User: The target is a carboxyltransferase domain-containing protein from Verrucomicrobiota: MQLNVTGAGFLTTIQDFGRVGFRQFGVSSGGALDRHALRIANLLAGNEENTAGLEITHGNVRVRFNDERIICWCGGDYDVQIGTRLIPAGHSTLVSASDDLSISGPRHGCRGWLAISGGINVATVLDSRSTDLRGNFGGLDGRALRDGDIVPLSENSERTNVWIDNLRMERIAQWSAPQT

The starting design is a 65-residue minibinder: QDLYAEIIEALVKVIQEYEKESKDGGDEDKKFIKRILKNAQKREKVYQKNKKKKEEEEEEEEEEN

Predicted starting complex, target first:
């Protein structure tokens, strides 16, 4: 159960809410959506709001999954794809083993947030999984992600498995273009 | 059981917090959050409809047996 980071982008870190305000999530920019982006992405991925995910500052990020997950991304004006399939912001999306997710952009300077069902399973340091770049602790070895990194994931919960089944049924039904 | 109930509740709170904090600007952020809420509500309706249809099919099978 892991993400393979085939492309780490310009600056990508593991983050949760931390124990301190917004400055520990990196530079806060824009309106209220930035303050809630990880919260929304987590909920739409079937996670608790404070589950660790990826904070992305510019692409090109590429990750490969090795099992079935629900993902959701929120934040700036990024282009997010699985193969040729565009993934809208704020949309619970089923990904399969060996799927490659690509994140490019943004067109406008803003952070992106990627939540993955089950959450990122790195060690807790001072009650948080957040990366502290200044202190060189938390997240993955206290640093930004690099090409070739392996990011461990926790198991999907039973509730998440119900969501996966529902999303699978949505694909099988004659629902081919839900809202255009 | 509501599949998206927690998400719907959280999104309502986010909209309320946004309206409380700002009287201008952020209209695009508000539209985005409201669109997410509408989509979650629609998916919940589809889930409940499919669940009810499955339950009706099970009842019909029991009556035939």
């Amino acid at each position: 159960m892991q993400l393979n980071v085939t492309g780490a982008g310009f600056l990508t870190t593991i983050q949760d809410f931390g124990r301190v305000g917004f400055r520990q999530f990196g530079v806060s920019s824009g309106g209220a959506l930035d303050r809630h982006a990880l919260r929304i992405a987590n909920l739409l991925a079937g996670n608790e709001e404070n589950t660790a995910g990826l904070e992305i500052t510019h692409g090109n990020v590429r990750v490969r999954f090795n099992d079935e997950r629900i993902i959701c991304w929120c934040g700036g004006d990024y282009d997010v794809q699985i193969g040729t399939r565009l993934i809208p912001a704020g949309h619970s999306t089923l990904v399969s083993a060996s799927d490659d997710l690509s994140i490019s952009g943004p067109r406008h300077g803003c952070r992106g947030w990627l939540a993955i069902s089950g959450g990122i399973n790195v060690a807790t340091v001072l009650d948080s999984r957040s990366t502290d770049l200044r202190g060189n602790f938390g997240g993955l070895d206290g640093r930004a992600l690099r090409d070739g990194d392996i990011v461990p994931l926790s198991e999907n919960s039973e509730r998440t498995n119900v969501w996966i089944d529902n999303l699978r049924m949505e694909r099988i039904a004659q629902w081919s273009a839900p809202q255009t | 059981q509501d599949l998206y109930a927690e998400i719907i509740e959280a999104l309502v709170k986010v909209i309320q917090e946004y309206e409380k904090e700002s009287k201008d600007g952020g209209d695009e952020d508000k539209k985005f959050i409201k669109r997410i809420l509408k989509n979650a509500q629609k998916r919940e309706k589809v889930y409940q409809k499919n669940k009810k249809k499955k339950e009706e099919e099970e009842e019909e099978e029991e009556e035939e047996n």

Where does it sit?

Model: All the structures and binding outcomes here come from computation, and none is a measurement. The target's site includes a helical stretch carrying His36, Arg39, Ile40, Leu43 and Leu44, another running from Glu158 through Trp163 to Glu170, and nearby loops bearing Glu49, Ala89 and Gly90. The binder lays its first and second helices against this surface. Each step is compared with the working design, the best so far, which is initially the starting sequence.

User: Would you keep or drop a variant with Y4H, E6M, A10L and R43Q?

Model: Drop it; predicted binding suffers badly. In the binder's first helix, Tyr4 rests on target Trp163, Ala10 on target Leu43, and Glu6 grazes target Arg159. In its second, Arg43 forms a salt bridge with target Glu170 and a hydrogen bond to the backbone of target Ser92. Glutamine cannot keep that charge pair, but the variant has no reliable pose and no single substitution can be blamed.

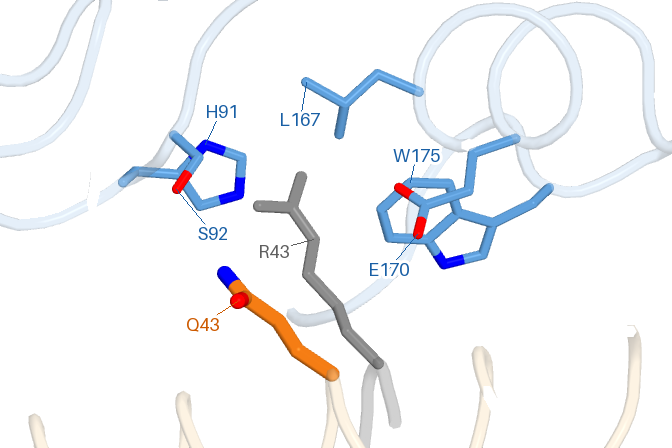
R43Q near target Ser92 and Glu170, overlaid on the earlier pose, with the old side chain gray, the new one orange and target residues blue. These views use one predicted model apiece and draw its polar contacts as dashes; the text counts only contacts that most of the models share.

User: Would Y4F with I7S count as affinity maturation?

Model: No, the pair is predicted to erode affinity severely. Binder Tyr4 and Ile7 both lean on target Trp163, and Ile7 also covers target Leu43. Phenylalanine keeps the ring while serine gives up nonpolar bulk, but with no dependable pose their effects cannot be separated.

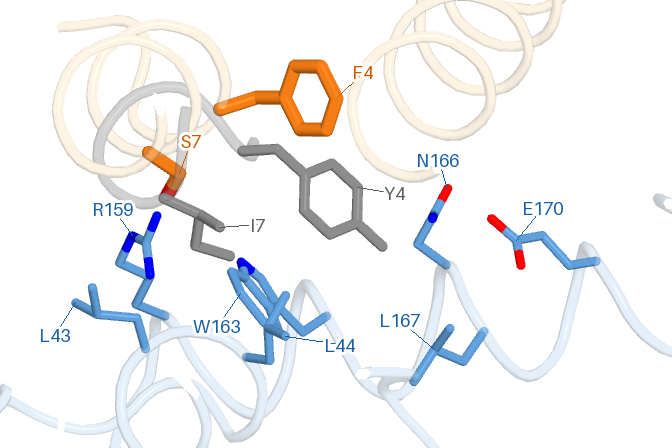
Y4F and I7S overlaid on the earlier pose, near target Leu43 and Trp163.

User: After N39I, how well does the binder bind?

Model: Probably less well, by the prediction. Binder Asn39, in the second helix, only brushes target His91. Isoleucine replaces a polar amide with a branched hydrocarbon, and the placement becomes uncertain. So faint a contact does not explain the loss.

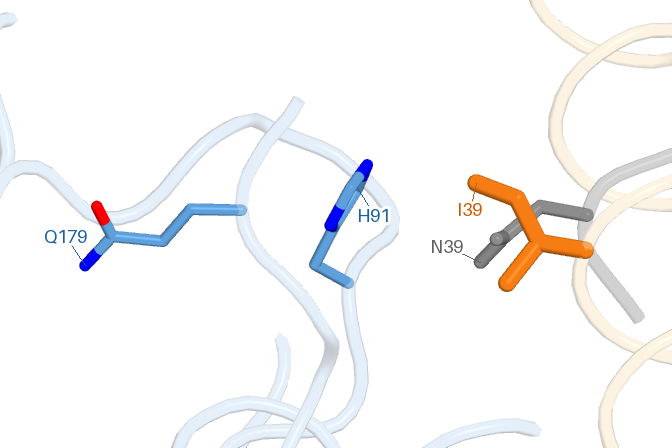
N39I with target His91 and Gln179.

User: If E6I were the only difference, would binding stay the same?

Model: No, it is predicted to decrease, with no clear pose. Binder Glu6 makes only glancing contact with target Arg159, though its negative charge may help beside that positive side chain. Isoleucine offers no such attraction.

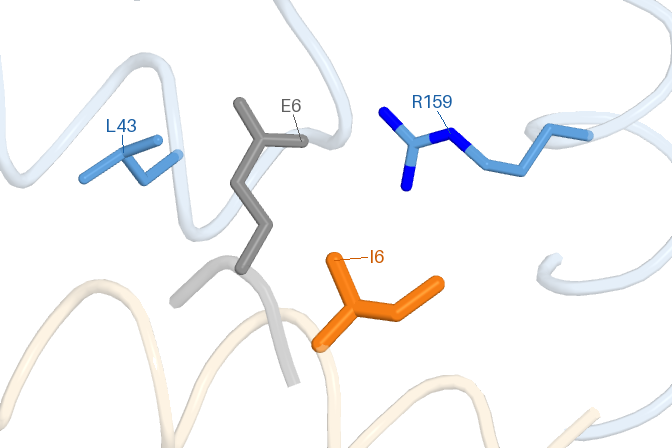
E6I with target Leu43 and Arg159.

User: Describe how a variant with E21Y, N39E, K42F and R43L binds.

Model: It is modelled as binding more weakly than the working design. Binder Glu21 and Arg43 give up their salt bridges to target Arg35 and Glu170, while binder Asn39 hardly meets the target and Lys42 has no lasting contact. Losing the charge pairs is a plausible cause, but no trustworthy pose emerges to check it.

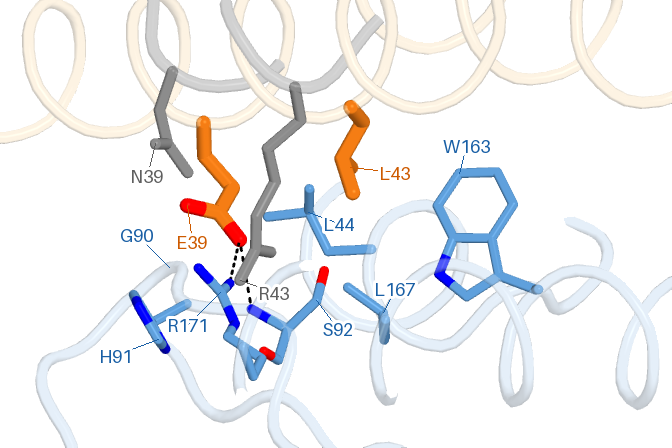
R43L and N39E near target His91, Ser92 and Leu167.

User: Keep or drop E17Y with I33V?

Model: Drop it; computed binding suffers. Binder Glu17, in the first helix, pairs with target Arg39, and binder Ile33, in the second, lies against target Leu33. Tyrosine removes the charge and valine shortens the nonpolar side chain. Either could matter, and the pose is unresolved.

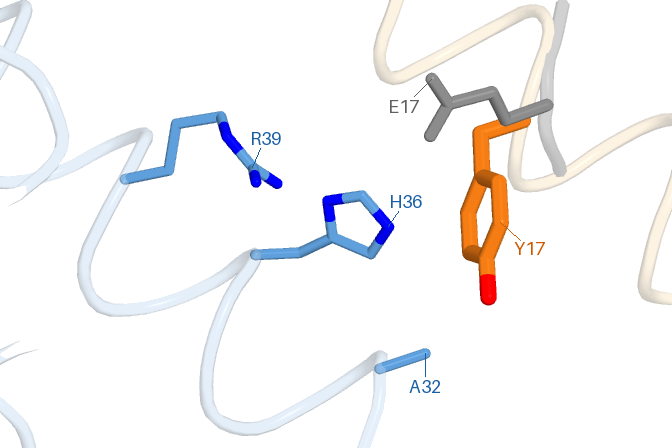
E17Y with target Ala32, His36 and Arg39.

User: Is V14Y an affinity-maturing substitution?

Model: No, predicted affinity stays about flat. Binder Val14 sits against target His36 and Arg39. The longer tyrosine lies on target Arg39 and Ile40 and hydrogen-bonds to Glu49. Meanwhile binder Glu17 and Glu21 lose their salt bridges and Ala10 leaves target Leu43, so gains and losses seem to cancel. Valine stays.

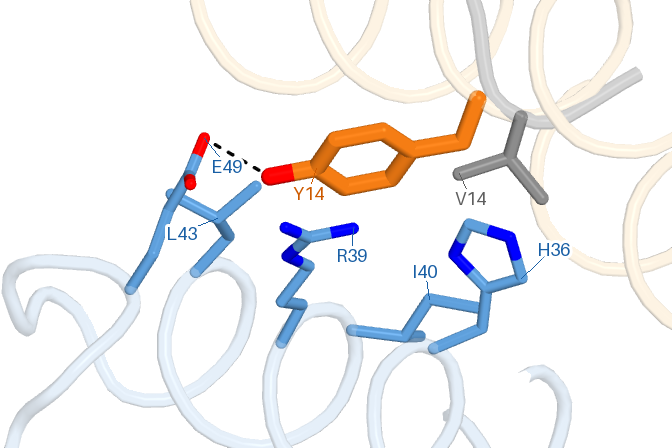
V14Y with target Arg39, Ile40 and Glu49.

User: How well does it bind after I8L and I36L?

Model: The prediction is less well than before. Binder Ile8 has no consistent partner, whereas binder Ile36 nestles against target Ile40, Leu44 and Gly90. Leucine has the same size with different branching, so shape may be at issue, but without a credible pose I cannot say where.

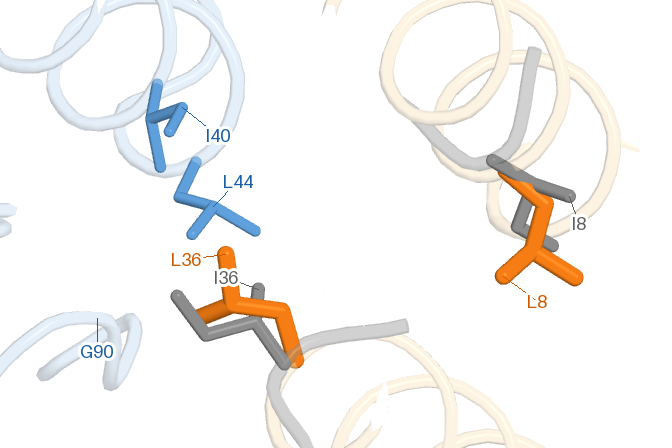
I8L and I36L with target Ile40, Leu44 and Gly90.

User: If I7G and A10Q were the only differences, would binding remain the same?

Model: No, it is predicted to increase greatly, and this becomes the working design. Binder Gly7 only skims target Arg159 and Trp163, giving up isoleucine's packing. Binder Gln10 keeps alanine's contact with target Leu43 and adds hydrogen bonds to target Glu49 and Arg159; an amide can donate to one and accept from the other.

The pose also shifts. Binder Leu3 moves from target Trp163 and Asn166 to Glu158 and Arg159, binder Tyr4 reaches target Asn166, and binder Leu11 leaves target Ile40. Less bulk at position 7 may permit this seating, but the credit belongs to the pair.

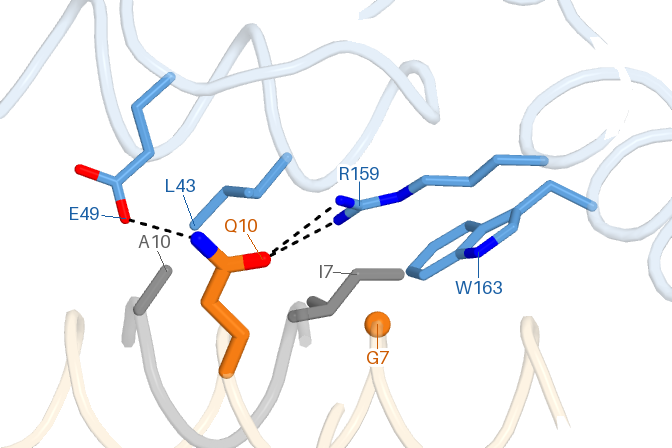
I7G and A10Q, with the old binder overlaid on the new pose, near target Leu43, Glu49, Arg159 and Trp163.

User: How does the N50R variant compare with that design?

Model: It binds more tightly in the prediction and is carried forward. Binder Asn50, in the second helix, has no regular contact. Arginine hydrogen-bonds to target Asn166 and lies against target Met169. Its length and polar tip appear to extend the interface to residues asparagine cannot reach.

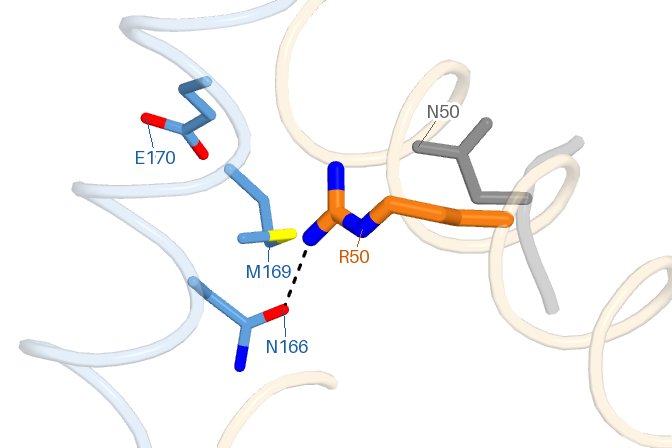
N50R with target Asn166, Met169 and Glu170.

User: Would you keep or drop I36L alone?

Model: Either way; predicted binding hardly shifts, so isoleucine stays. Both side chains at binder position 36 touch target Ile40 and Gly90. That casts suspicion on I8L in the earlier pair, although the pose has changed since then.

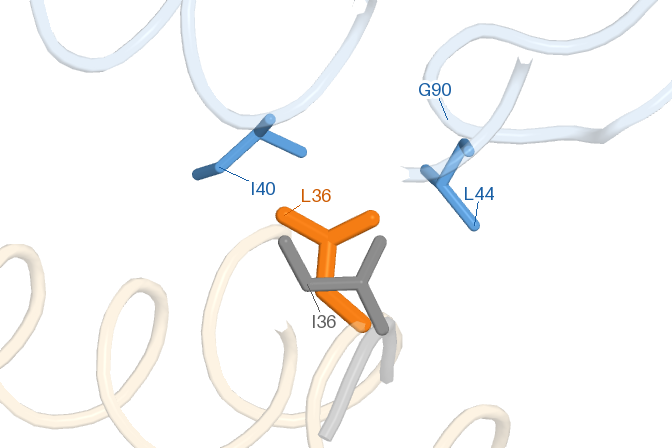
I36L with target Ile40, Leu44 and Gly90.

User: Would Y4T, I8F, L11Y and R50Q together mature affinity?

Model: No, computed affinity drops sharply. Binder Tyr4 now covers target Val162, Trp163 and Asn166 and hydrogen-bonds to Glu170. Binder Ile8 meets target Trp163, and binder Leu11 meets target Leu43 and Leu44. The variant removes one ring, adds rings that may crowd the nonpolar surface, and shortens binder Arg50, the partner of target Asn166 and Met169. No convincing pose remains to apportion the damage.

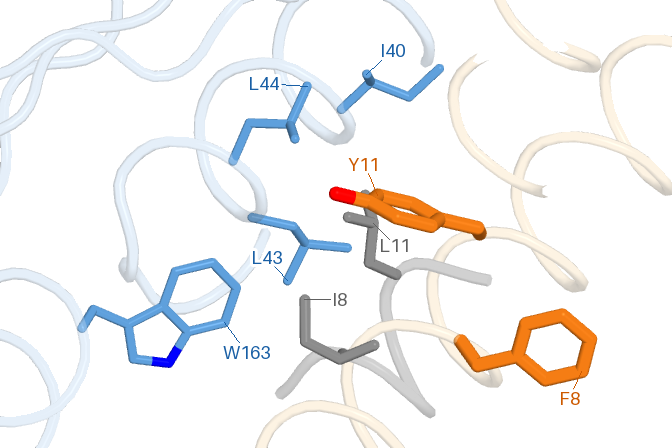
I8F and L11Y overlaid on the earlier pose, near target Leu43, Leu44 and Trp163.

User: After G7S, how well does it bind?

Model: Probably far less well, according to the model. Binder Gly7 lies just within reach of target Arg159 and Trp163. Serine adds only a small polar side chain, yet the pose becomes unreliable. The contacts give no clear reason.

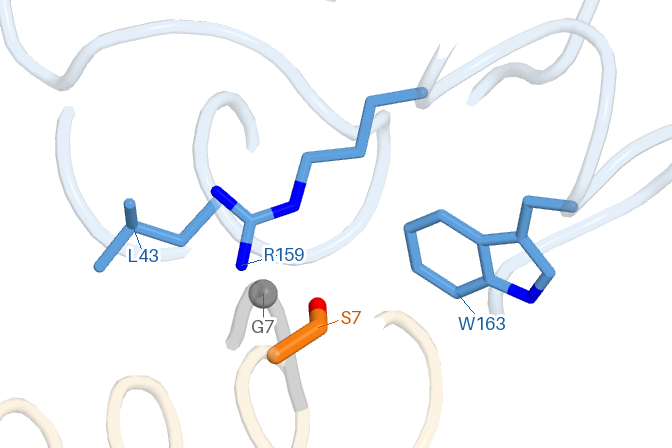
G7S with target Leu43, Arg159 and Trp163.

User: With only Q10E and I15L changed, would binding stay the same?

Model: No, it is expected to decrease. Binder Glu10 keeps target Leu43 and gains a salt bridge with target Arg159, but it replaces glutamine's hydrogen bond to target Glu49 with a close approach of like charges. At binder position 15, leucine packs on target Ile40 more fully than isoleucine does. Repulsion is the likelier culprit, though it is not tested alone.

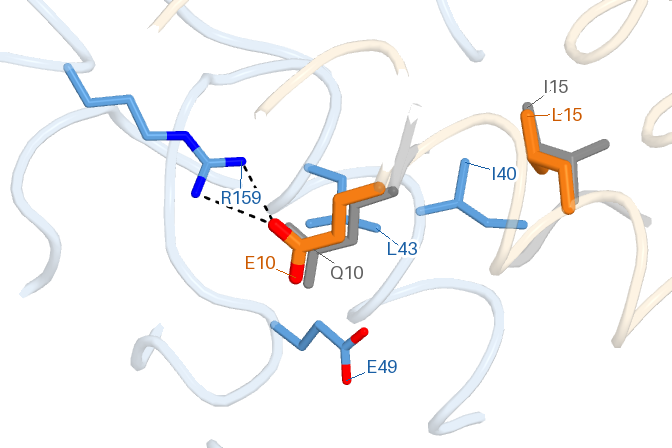
Q10E and I15L with target Ile40, Leu43, Glu49 and Arg159.

User: Describe how a variant with Y4F, G7S, D29T and Q48L binds.

Model: It is predicted to bind more tightly and becomes the working design. Binder Phe4 keeps the ring contacts but loses the hydrogen bond to target Glu170. Binder Ser7 settles against target Arg159 and Trp163, hydrogen-bonding to the latter. Binder positions 29 and 48, in the second helix, hold no steady contact before or after. Binder Arg43 gains target Trp163 and loses Ser92, while binder Tyr47 leaves target Asn166.

G7S alone is strongly unfavorable in the predictions, so serine's fit seems to depend on the accompanying substitutions, in a way the contacts do not reveal.

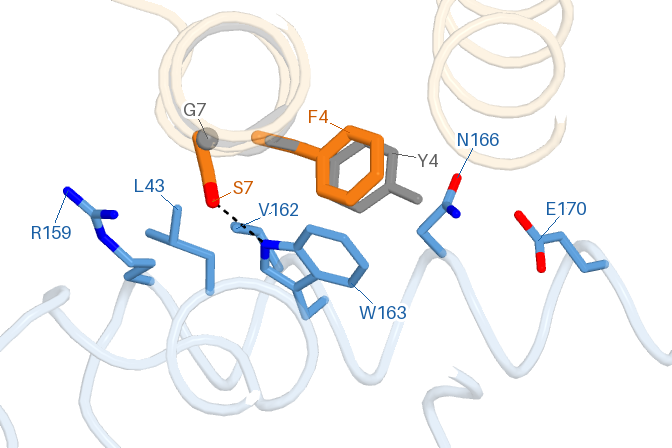
Y4F and G7S with target Arg159, Val162, Trp163 and Asn166.

User: Keep or drop I15P with Y18L?

Model: Drop it; modelled binding suffers heavily and the pose is undetermined. Binder Ile15 and Tyr18 both rest on target Ile40, with Tyr18 also against target His36. Proline lacks the backbone hydrogen a helix needs, and leucine offers less surface than the ring. Both may contribute.

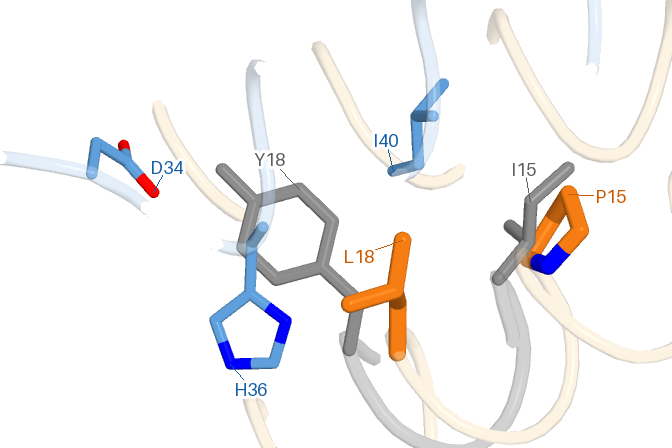
I15P and Y18L overlaid on the earlier pose, near target His36 and Ile40.

User: Would the reversal F4Y mature affinity?

Model: No, computed affinity is essentially unchanged, and phenylalanine stays. Either ring at binder position 4 covers target Val162, Trp163 and Asn166, and binder Tyr47 regains target Asn166. The hydroxyl appears dispensable, which suggests that Y4F does not account for the earlier gain.

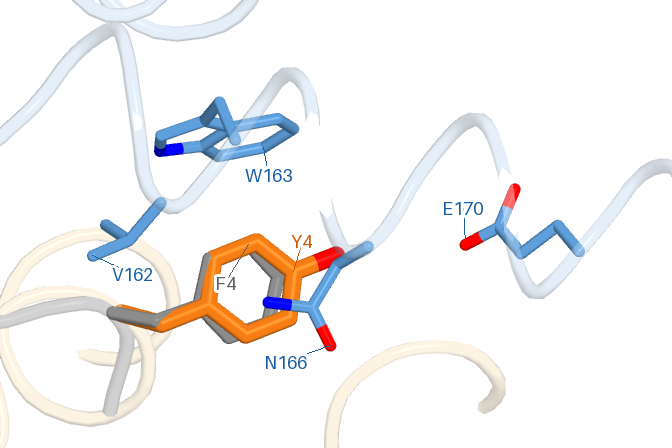
F4Y with target Val162, Trp163 and Asn166.

User: After L3V, F4L, Y18A and R43L, how well does it bind?

Model: Much less well, the prediction says. Binder Leu3, against target Glu158 and Val162, is shortened. The binder loses its rings at position 4, by target Trp163, and position 18, by target His36 and Ile40, along with the salt bridge from Arg43 to target Glu170. With so much removed and no firm pose, individual costs are unknown.

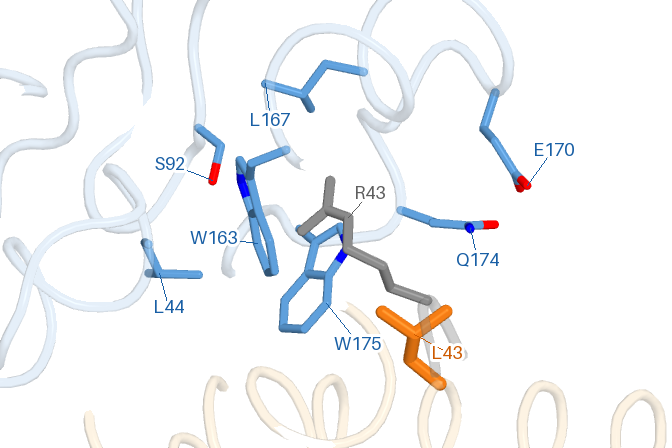
R43L with target Trp163, Leu167 and Glu170.

User: Which design is best overall?

Model: The one carrying Y4F, I7S, A10Q, D29T, Q48L and N50R relative to the start. It is predicted to bind far better than the starting design, with a confidently modelled interface.

Its sequence is: QDLFAESIEQLVKVIQEYEKESKDGGDETKKFIKRILKNAQKREKVYLKRKKKKEEEEEEEEEEN

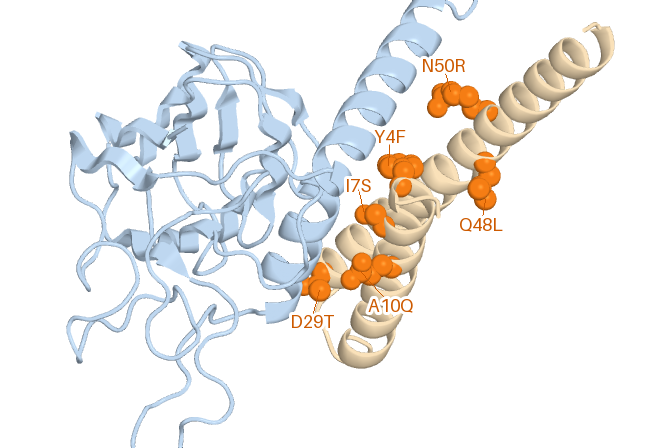
The whole final complex, with the target pale blue, the binder pale orange and side chains that differ from the start as orange spheres.

User: What does this target want from a binder?

Model: Along the binder's first helix, the predictions favor an aromatic ring at position 4, either phenylalanine or tyrosine, over target Val162, Trp163 and Asn166. They favor a small residue at 7 together with glutamine at 10, whose neutral amide links target Glu49 and Arg159. Serine at 7 is favored only alongside other substitutions. Binder Leu3, Ile8, Leu11, Val14, Ile15 and Tyr18 supply the largely nonpolar packing, notably over target Trp163, Leu43 and Ile40, and Glu21 hydrogen-bonds to target His36.

In the second helix, the favored design puts Phe32 against target Cys74, Ala89 and Gly90, and Arg35 on the backbone of target Ala89. Isoleucine or leucine at 36 suits target Ile40. Binder Arg43 pairs with target Glu170, and Arg50, a predicted gain by itself, reaches target Asn166 and Met169.

The predictions disfavor isoleucine at binder positions 6 and 39. With less certainty, since these occur only in combinations, they also disfavor a negative charge beside target Glu49, proline within the first helix, losing the rings at 4 and 18, and replacing Arg43.